Designing a minibinder against holo-[acyl-carrier-protein] synthase

A lone tryptophan sits in the site considered here, in the company of several arginines, some nonpolar side chains and a loop bearing proline and histidine. It belongs to the target, holo-[acyl-carrier-protein] synthase, the enzyme that attaches phosphopantetheine to acyl carrier protein.

Target sequence: MIVAVGHDLIEIARIRRMLEREGVRAERLFTATELAYAGRYRDPAPSLAARFAAKEAFQKVWLRPHGWRDVWVERERTPDGPFPYAAPMLGFAPAIAGEMHERGWVAHLTLTHTREHASAVVILEHLEQRAAP

Starting binder, 63 residues: DEEEARELYFKLIEHFLENGDDSVVGLRFFPSPSGSSDTTFELMDEDGNVYEKSEEEVREILQ

Predicted complex (target, then binder):
């Protein structure tokens, strides 16, 4: 059963300008995993904008306050598969992961970007198996 | 309006990132629960405390 759907769309240039401002540290918004993945590209802004959109999309479905680095995008390496990386997934800080487990919820993520915009969709799903009465 | 609130939200993010206030670790904005156009902002600190701000309070922070 789908619990909620969140979507966010953001201009890549907005993220680029924000990160280029003097005194701004990207690690305030992004985890080391996210920064390492984006840093593989000559221009990391599209990848970081997509990851920011993922965090924003999650905020729209998760009612509890949390920090920017409490939700992140992971891409597992798949050296033996047809693609170098698996589909993107959300990772969560322990408090969020624990509550999702207690509720029987899973999160699904998809990302995309053009030259100018990045977008993310997050779907919270309740697995049909419930806690027994 | 929602576009204005989103612009204010990004200015607020930039404010905390630039000014070295590492205590703020999360922000979000939320449409008014009463159905009015007023936006509520939530700031979260590193201890997990949440502070609600109105648009007026946010504009004051940004001045």
């Amino acid at each position: 059963m789908i619990v909620a759907v969140g979507h966010d769309l953001i201009e890549i240039a907005r993220i680029r300008r924000m990160l280029e401002r003097e005194g701004v540290r990207a690690e305030r918004l992004f985890t080391a995993t996210e920064l390492a993945y984006a840093g593989r590209y000559r221009d990391p802004a599209p990848s970081l904008a997509a990851r920011f959109a993922a965090k924003e999309a999650f905020q729209k479905v998760w009612l509890r306050p949390h920090g920017w680095r409490d939700v992140w995008v992971e891409r597992e390496r798949t050296p033996d598969g047809p693609f170098p990386y698996a589909a993107p997934m959300l990772g969560f800080a322990p408090a969020i992961a624990g509550e999702m487990h207690e509720r029987g919820w899973v999160a699904h993520l998809t990302l995309t970007h053009t030259r100018e915009h990045a977008s993310a969709v997050v779907i919270l799903e309740h697995l049909e198996q419930r806690a027994a009465p | 309006d929602e576009e204005e609130a989103r612009e204010l939200y990004f200015k607020l993010i930039e404010h905390f990132l630039e000014n070295g206030d590492d205590s703020v670790v999360g922000l979000r904005f939320f449409p008014s629960p009463s159905g009015s156009s007023d936006t509520t902002f939530e700031l979260m600190d590193e201890d997990g405390n949440v502070y609600e701000k109105s648009e007026e309070e946010v504009r004051e922070i940004l001045q």

All structures and binding outcomes here are computed, and none comes from an experiment.

The binder lays its first helix against the target's helices, while a loop and its strands cover the rest of the site. Every mutation is in the binder. Each mutant is made from the incumbent, the best design so far, and its mutations are kept only if it outperforms that design.

What happens with aspartate in place of Glu7 and glutamate in place of Phe10?

Prediction: The calculation disfavors the mutant. On the binder's helix, Asp7 keeps the salt bridge to target Arg14. Glu10 also pairs with that arginine, but gives up the phenyl ring's packing against target Ile10, Arg14 and Phe52. Either mutation could be responsible.

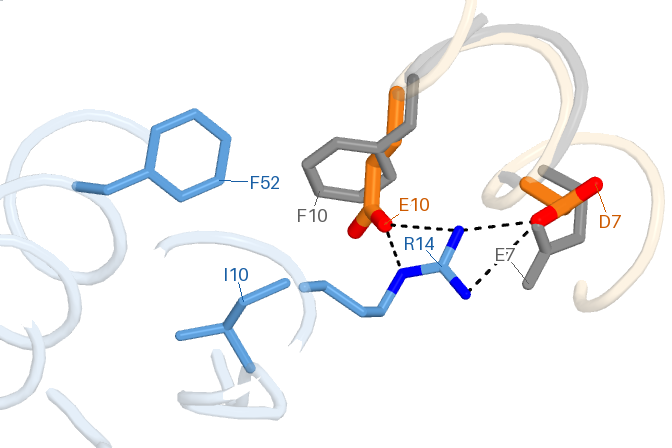
Glutamate in place of Phe10 and aspartate in place of Glu7, with old side chains gray, new ones orange, and target Ile10, Arg14 and Phe52 blue. Throughout, dashed lines are the polar contacts of just the one model drawn; the description keeps to bonds found in a majority of the models.

How does the binder fare with arginine in place of Glu7 and glycine in place of Asp21?

Prediction: Computed affinity decreases sharply, and no reliable complex emerges. Glu7 pairs with target Arg14, which an arginine might repel. The backbone of Asp21 hydrogen-bonds to target Arg28, and glycine may loosen that binder loop.

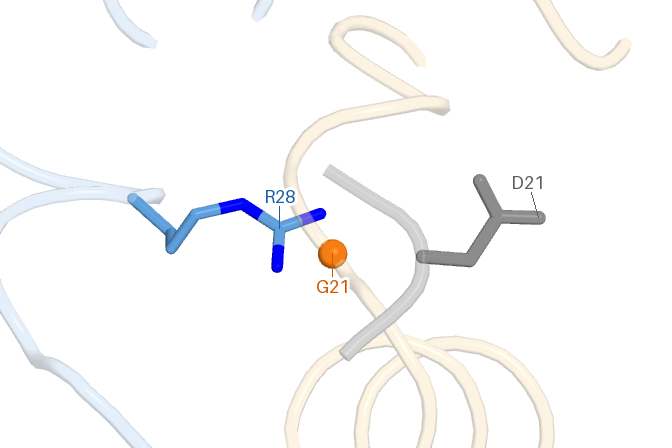
Glycine in place of Asp21 near target Arg28, with the mutant overlaid on the incumbent's pose.

What about proline in place of both Ile13 and Asp22?

Prediction: The pair is strongly disfavored, leaving the binding geometry uncertain. In the incumbent, Ile13 rests against target Trp68, and Asp22 forms salt bridges with target Arg25 and Arg28. Proline removes that charge from the loop and, lacking an amide hydrogen, probably disturbs the helix at position 13.

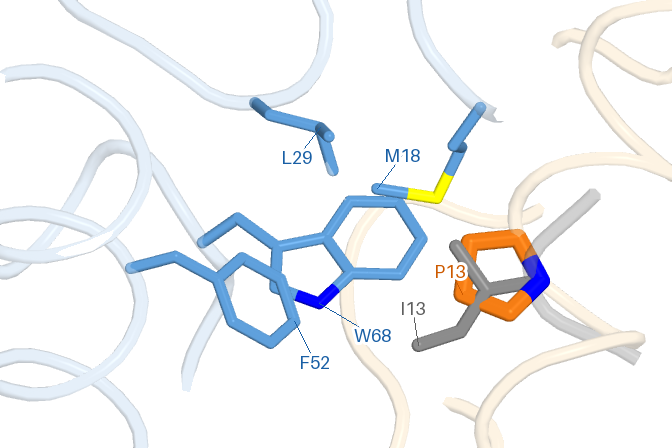
Proline in place of Ile13, overlaid on the incumbent's pose, with target Met18, Leu29, Phe52 and Trp68.

How do the binder's strands respond to tyrosine in place of Arg28 and glutamine in place of Met44?

Prediction: Modelled affinity decreases. The arginine's hydrogen bonds to the backbone of target Trp62 and Leu63 give way to tyrosine contacts with target Gln59, Pro65, His66 and Gly67. Gln44 keeps methionine's packing and adds a hydrogen bond, but binder Leu27 loses its backbone bond to target Gln59. The new contacts apparently fail to repay the old.

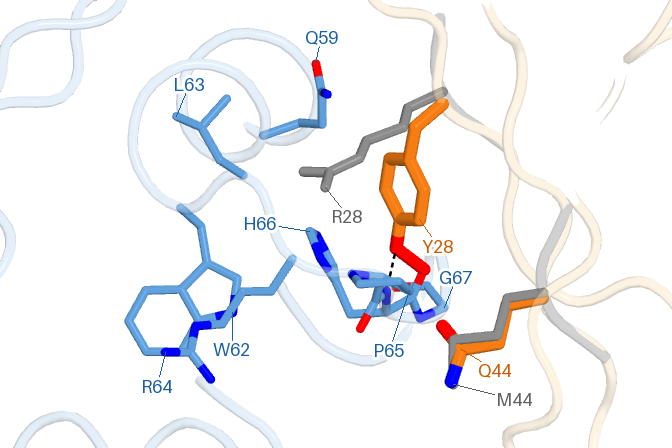
Tyrosine in place of Arg28 and glutamine in place of Met44, beside target Gln59 and the loop from Trp62 to Gly67.

What follows from lysine in place of Arg6 and tyrosine in place of Asp22?

Prediction: The calculation heavily disfavors this mutant and cannot place it with confidence. Arg6 normally pairs with target Asp8 and bonds to the backbone of target Leu9. Lysine preserves its charge, whereas tyrosine removes the acid facing target Arg25 and Arg28, arguably the harsher change.

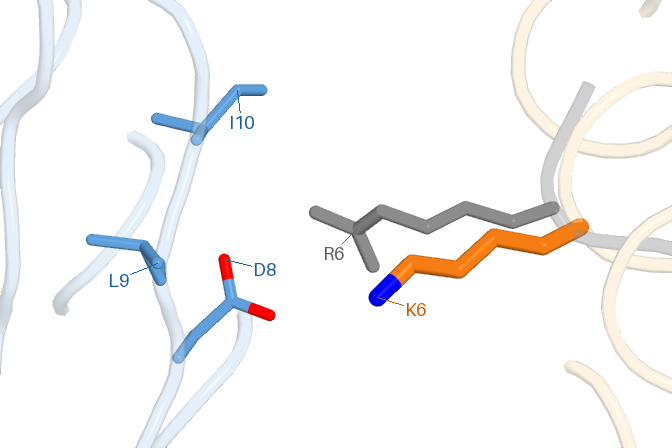
Lysine in place of Arg6, with target Asp8, Leu9 and Ile10.

Suppose the helix has proline in place of Arg6 and alanine in place of Glu18?

Prediction: Expected affinity is essentially unchanged. The salt bridges to target Asp8 and Arg21 disappear, while Ala18 settles against target Gly23 and Val24. Binder Ile13 reaches target Phe52, and binder Leu17 gains contacts with target Arg25 and Trp68. These gains may offset the losses, so neither bridge looks indispensable.

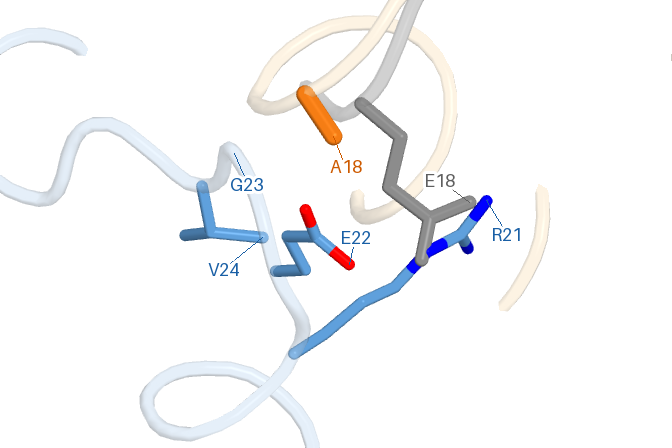
Alanine in place of Glu18, with target Arg21, Glu22, Gly23 and Val24.

What comes of lysine in place of Arg6 together with tyrosine in place of Leu27?

Prediction: There is a large decrease in computed affinity, with no dependable pose. Leu27, on the first strand, lies against target Trp68 and bonds through its backbone to target Gln59. Since position 6 can accept even proline, suspicion falls on the bulky tyrosine, though lysine is not cleared.

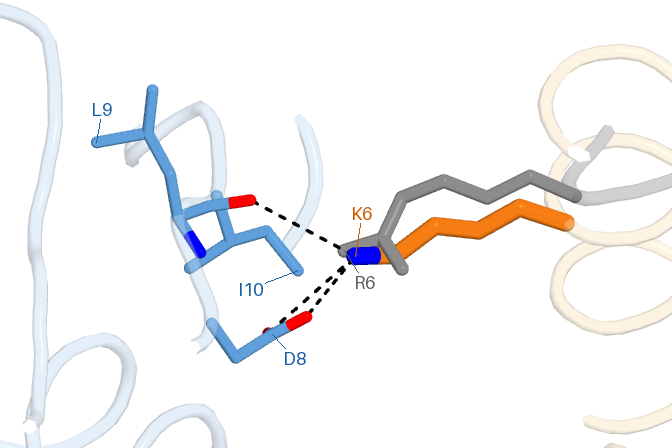
Lysine in place of Arg6, near target Asp8, Leu9 and Ile10.

What does threonine in place of both Met44 and Val50 do?

Prediction: The calculation favors this mutant, which becomes the incumbent. Met44 lies against target Pro65 and His66, which Thr44 only grazes. Thr50 keeps valine's contact with that proline, and binder Glu42 now joins it. Threonine's branched, polar side chain suits exposed strands, which may matter more than these modest contact changes.

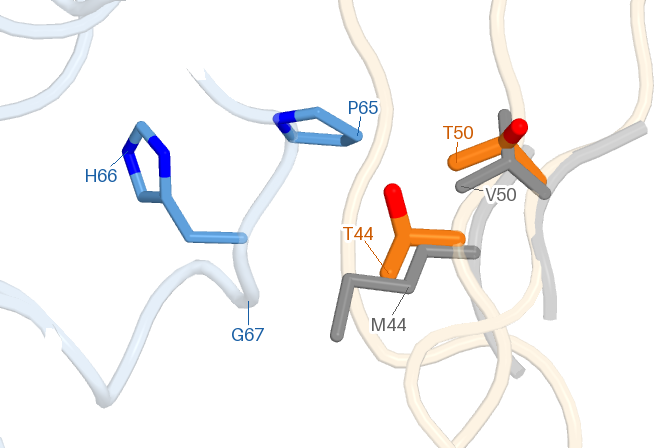
Threonine in place of Met44 and Val50, beside target Pro65, His66 and Gly67.

Where does glutamate in place of both Phe10 and Asp22 lead?

Prediction: The mutant is neither favored nor disfavored. Glu10 exchanges nonpolar packing for a salt bridge to target Arg14. Glu22 keeps the loop's charge, but has a backbone hydrogen bond to target Arg28 instead of aspartate's salt bridges. New contacts from binder Leu17 to target Arg25 and Trp68 may compensate. Evidently position 10 can do without its ring.

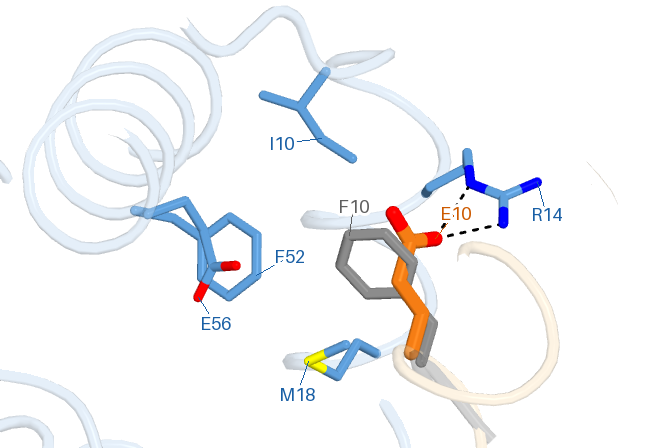
Glutamate in place of Phe10, with target Ile10, Arg14, Met18 and Phe52.

How does the binder's loop take tryptophan in place of Asp22 and glutamine in place of Val24?

Prediction: Modelled affinity decreases steeply. Trp22 finds no lasting partner, and Gln24 turns to target Gln59 and His66. The salt bridges to target Arg25 and Arg28 vanish, as do the backbone bonds from binder positions 21 and 24 to the latter. Releasing that arginine is a likely cause.

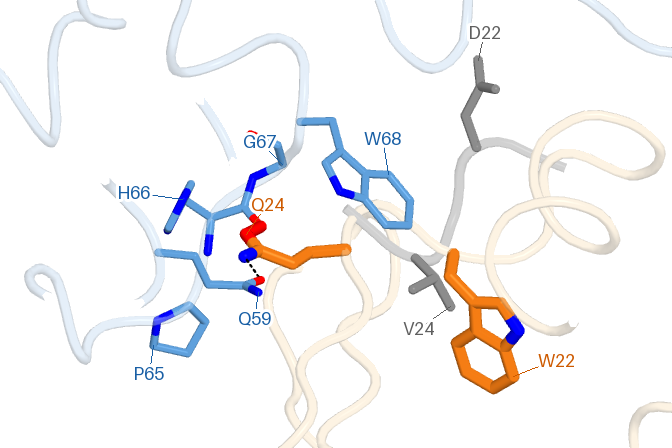
Glutamine in place of Val24 and tryptophan in place of Asp22, with the old binder overlaid on the new pose near target Gln59, His66 and Trp68.

What if the helix carries leucine in place of Glu14 and isoleucine in place of Phe16?

Prediction: Computed affinity increases, and both mutations are carried forward. Leu14 gives up a salt bridge to target Arg21 but still lies against it and target Met18. Ile16 only brushes target Arg28, to which the Phe16 backbone bonds, and binder Val25 gains contact with target Gly67. The contacts do not clearly explain the gain.

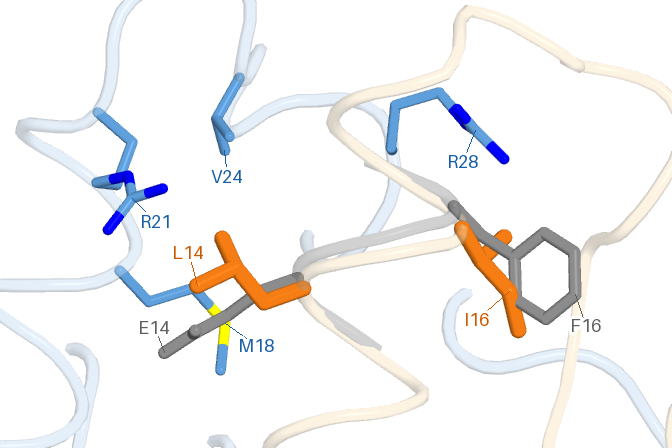
Leucine in place of Glu14 and isoleucine in place of Phe16, with target Met18, Arg21, Val24 and Arg28.

What results from serine in place of Tyr9 and alanine in place of Asp22?

Prediction: This combination is disfavored. Tyr9 reaches from the helix to hydrogen-bond with target Glu56 and Gln59, and serine seems too short to do so. Ala22 cannot form salt bridges with target Arg25 and Arg28. Both mutations remove polar interactions, so their costs cannot be separated.

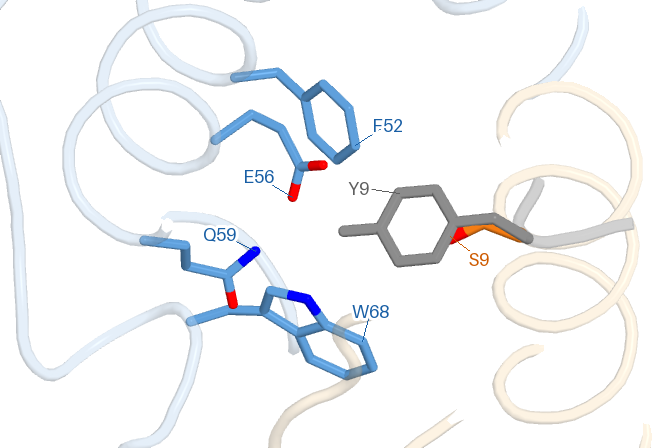
Serine in place of Tyr9, with target Phe52, Glu56, Gln59 and Trp68.

And serine in place of Tyr9 with tryptophan in place of Gly26?

Prediction: Expected affinity decreases greatly, and the binder has no trustworthy placement. Gly26, on the first strand, just skims target His66, Gly67 and Trp68. An indole may not fit there, compounding the loss of the Tyr9 hydrogen bonds.

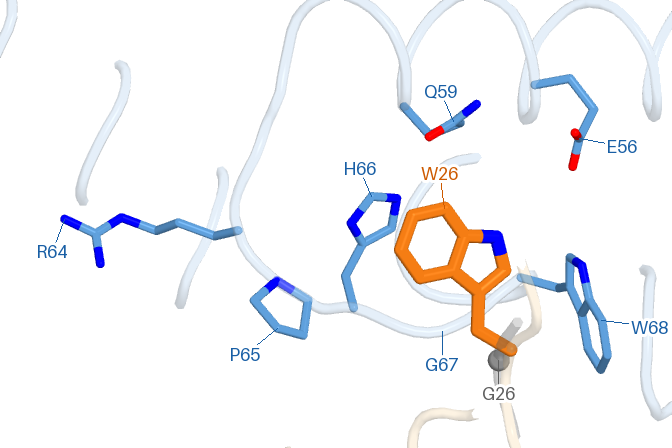
Tryptophan in place of Gly26, near target Gln59, His66, Gly67 and Trp68.

What is the effect of phenylalanine in place of Ile16 and methionine in place of Thr44?

Prediction: The calculation disfavors restoring these starting residues. Phe16, like isoleucine, scarcely meets target Arg28. Met44 adds contact with target Pro65, while binder Val25 loses target Gly67. The result agrees with the earlier gains without showing which position matters more.

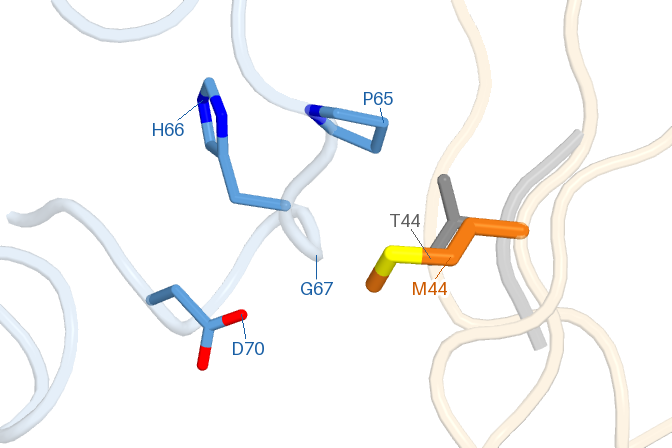
Methionine in place of Thr44, with target Pro65, His66, Gly67 and Asp70.

How about isoleucine in place of Leu14 and phenylalanine in place of Leu27?

Prediction: Modelled affinity decreases by a wide margin. Ile14 retains leucine's partners, but binder Ile13 and Leu17 lose target Met18. Phe27 still meets target Trp68, yet its backbone bond to target Gln59 is gone. A ring here may displace the strand, which would also fit the tyrosine result.

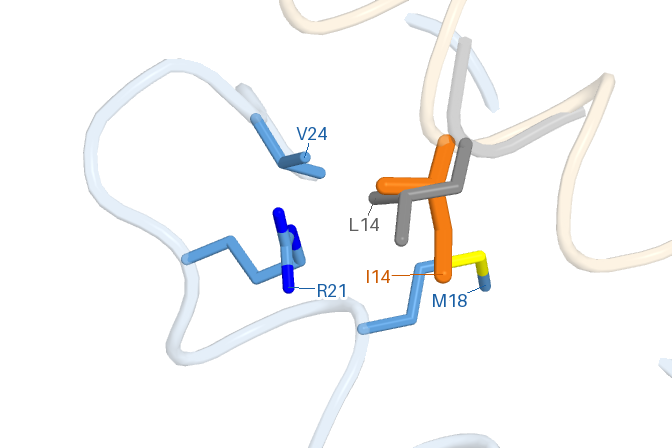
Isoleucine in place of Leu14, with target Met18, Arg21 and Val24.

What should we expect of glutamate in place of Asp22 and tyrosine in place of Leu27?

Prediction: The mutant is strongly disfavored, and no convincing complex forms. Glu22 is tolerated in an earlier mutant, whereas every aromatic replacement of Leu27 accompanies a large loss. Crowding beside target Trp68 is therefore the likelier explanation.

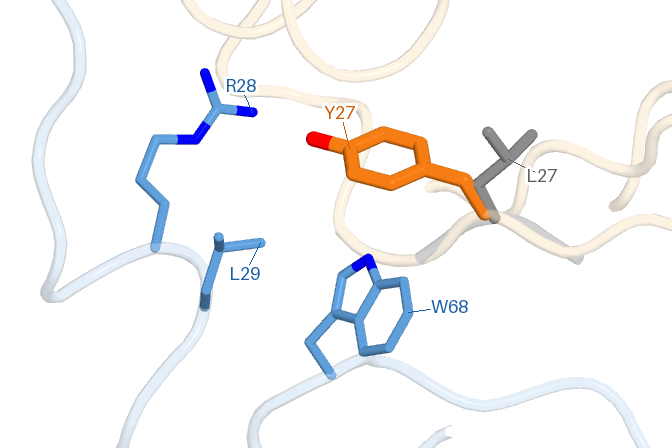
Tyrosine in place of Leu27, with target Arg28, Leu29 and Trp68.

What changes with leucine in place of Phe10 and isoleucine in place of Val24?

Prediction: Computed affinity increases, making this the incumbent. Leu10 keeps the contacts with target Ile10, Arg14 and Phe52, and Ile24 keeps the backbone bond to target Arg28. Binder Ile16 gains a backbone bond to that arginine, and binder Ile13 reaches target Phe52. The smaller leucine may let the helix seat better, though Ile24 could contribute too.

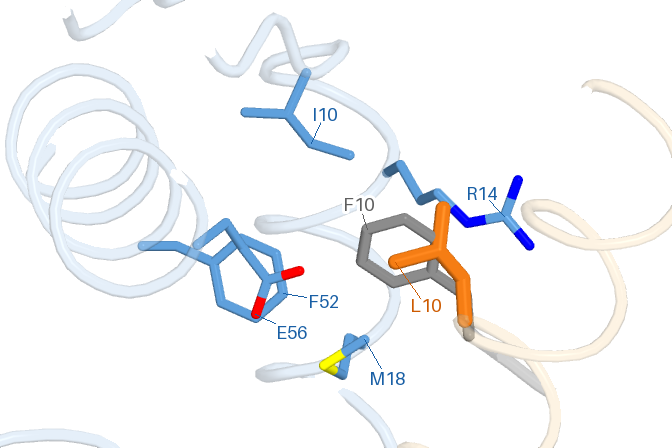
Leucine in place of Phe10, with target Ile10, Arg14, Met18 and Phe52.

How do arginine in place of Lys11 and leucine in place of Ile13 compare with the incumbent?

Prediction: The calculation has no real preference, so the incumbent stays. Either basic residue at position 11 makes only glancing contact with target Arg14. Leu13 meets target Met18, Phe52 and Trp68 just as isoleucine does, suggesting that this nonpolar patch accepts either shape.

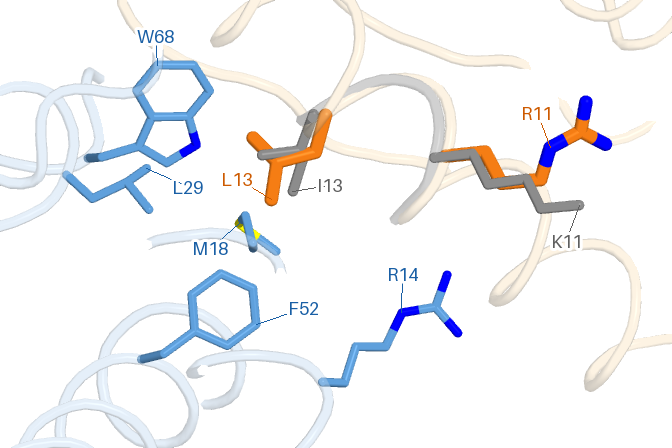
Leucine in place of Ile13 and arginine in place of Lys11, with target Arg14, Met18, Phe52 and Trp68.

What happens with glutamate in place of Leu14 and tyrosine in place of Phe29?

Prediction: Expected affinity holds about level, and neither mutation is kept. Glu14 lies against target Met18 and Arg21 and adds salt bridges to target Arg14 and Arg21. Neither ring at position 29 steadily engages the target. Position 14 seems to accept either chemistry, hinting that Ile16 matters more in their earlier joint gain.

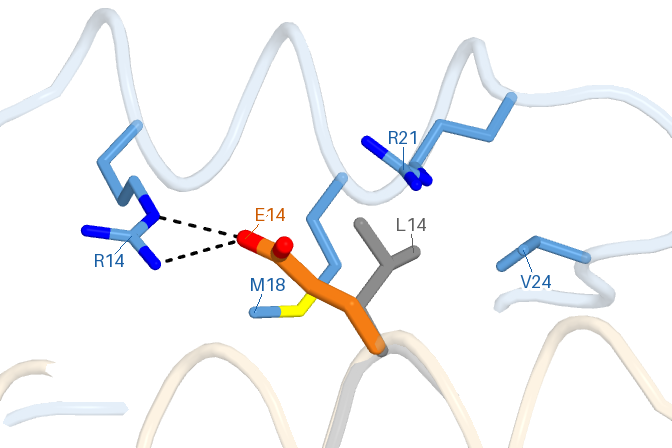
Glutamate in place of Leu14, with target Arg14, Met18, Arg21 and Val24.

The best design overall is: DEEEARELYLKLILHILENGDDSIVGLRFFPSPSGSSDTTFELTDEDGNTYEKSEEEVREILQ

It carries Leu10, Leu14, Ile16, Ile24, Thr44 and Thr50. The calculation strongly favors it over the start and models its interface with confidence.

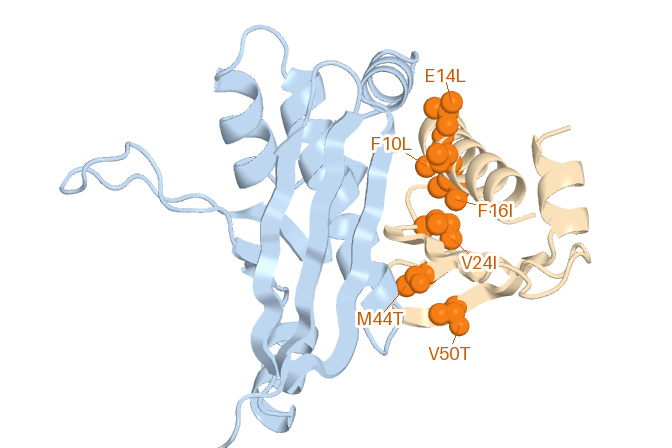
The final complex, with the target pale blue, the binder pale orange and the side chains that differ from the start as orange spheres.

What, then, does this target want? Since mutations come in pairs, the lessons for single positions are inferences. Along the binder's helix, the predictions favor aliphatic side chains at positions 10, 13 and 17, covering target Ile10, Met18, Leu29, Phe52 and Trp68, with binder Tyr9 reaching target Glu56 and Gln59. Binder position 14 takes leucine or glutamate. They also favor an acid at binder position 22, facing target Arg25 and Arg28, with the backbones of binder Ile16, Asp21 and Ile24 holding the latter arginine.

On the strands, the favored arrangement has binder Val25 bonded backbone to backbone with target Trp68, binder Leu27 against that tryptophan, and binder Arg28, Thr44 and Thr50 near the target loop around Pro65. The predictions argue against aromatic residues at binder positions 26 and 27, proline at 13, and loss of the negative charge at 22.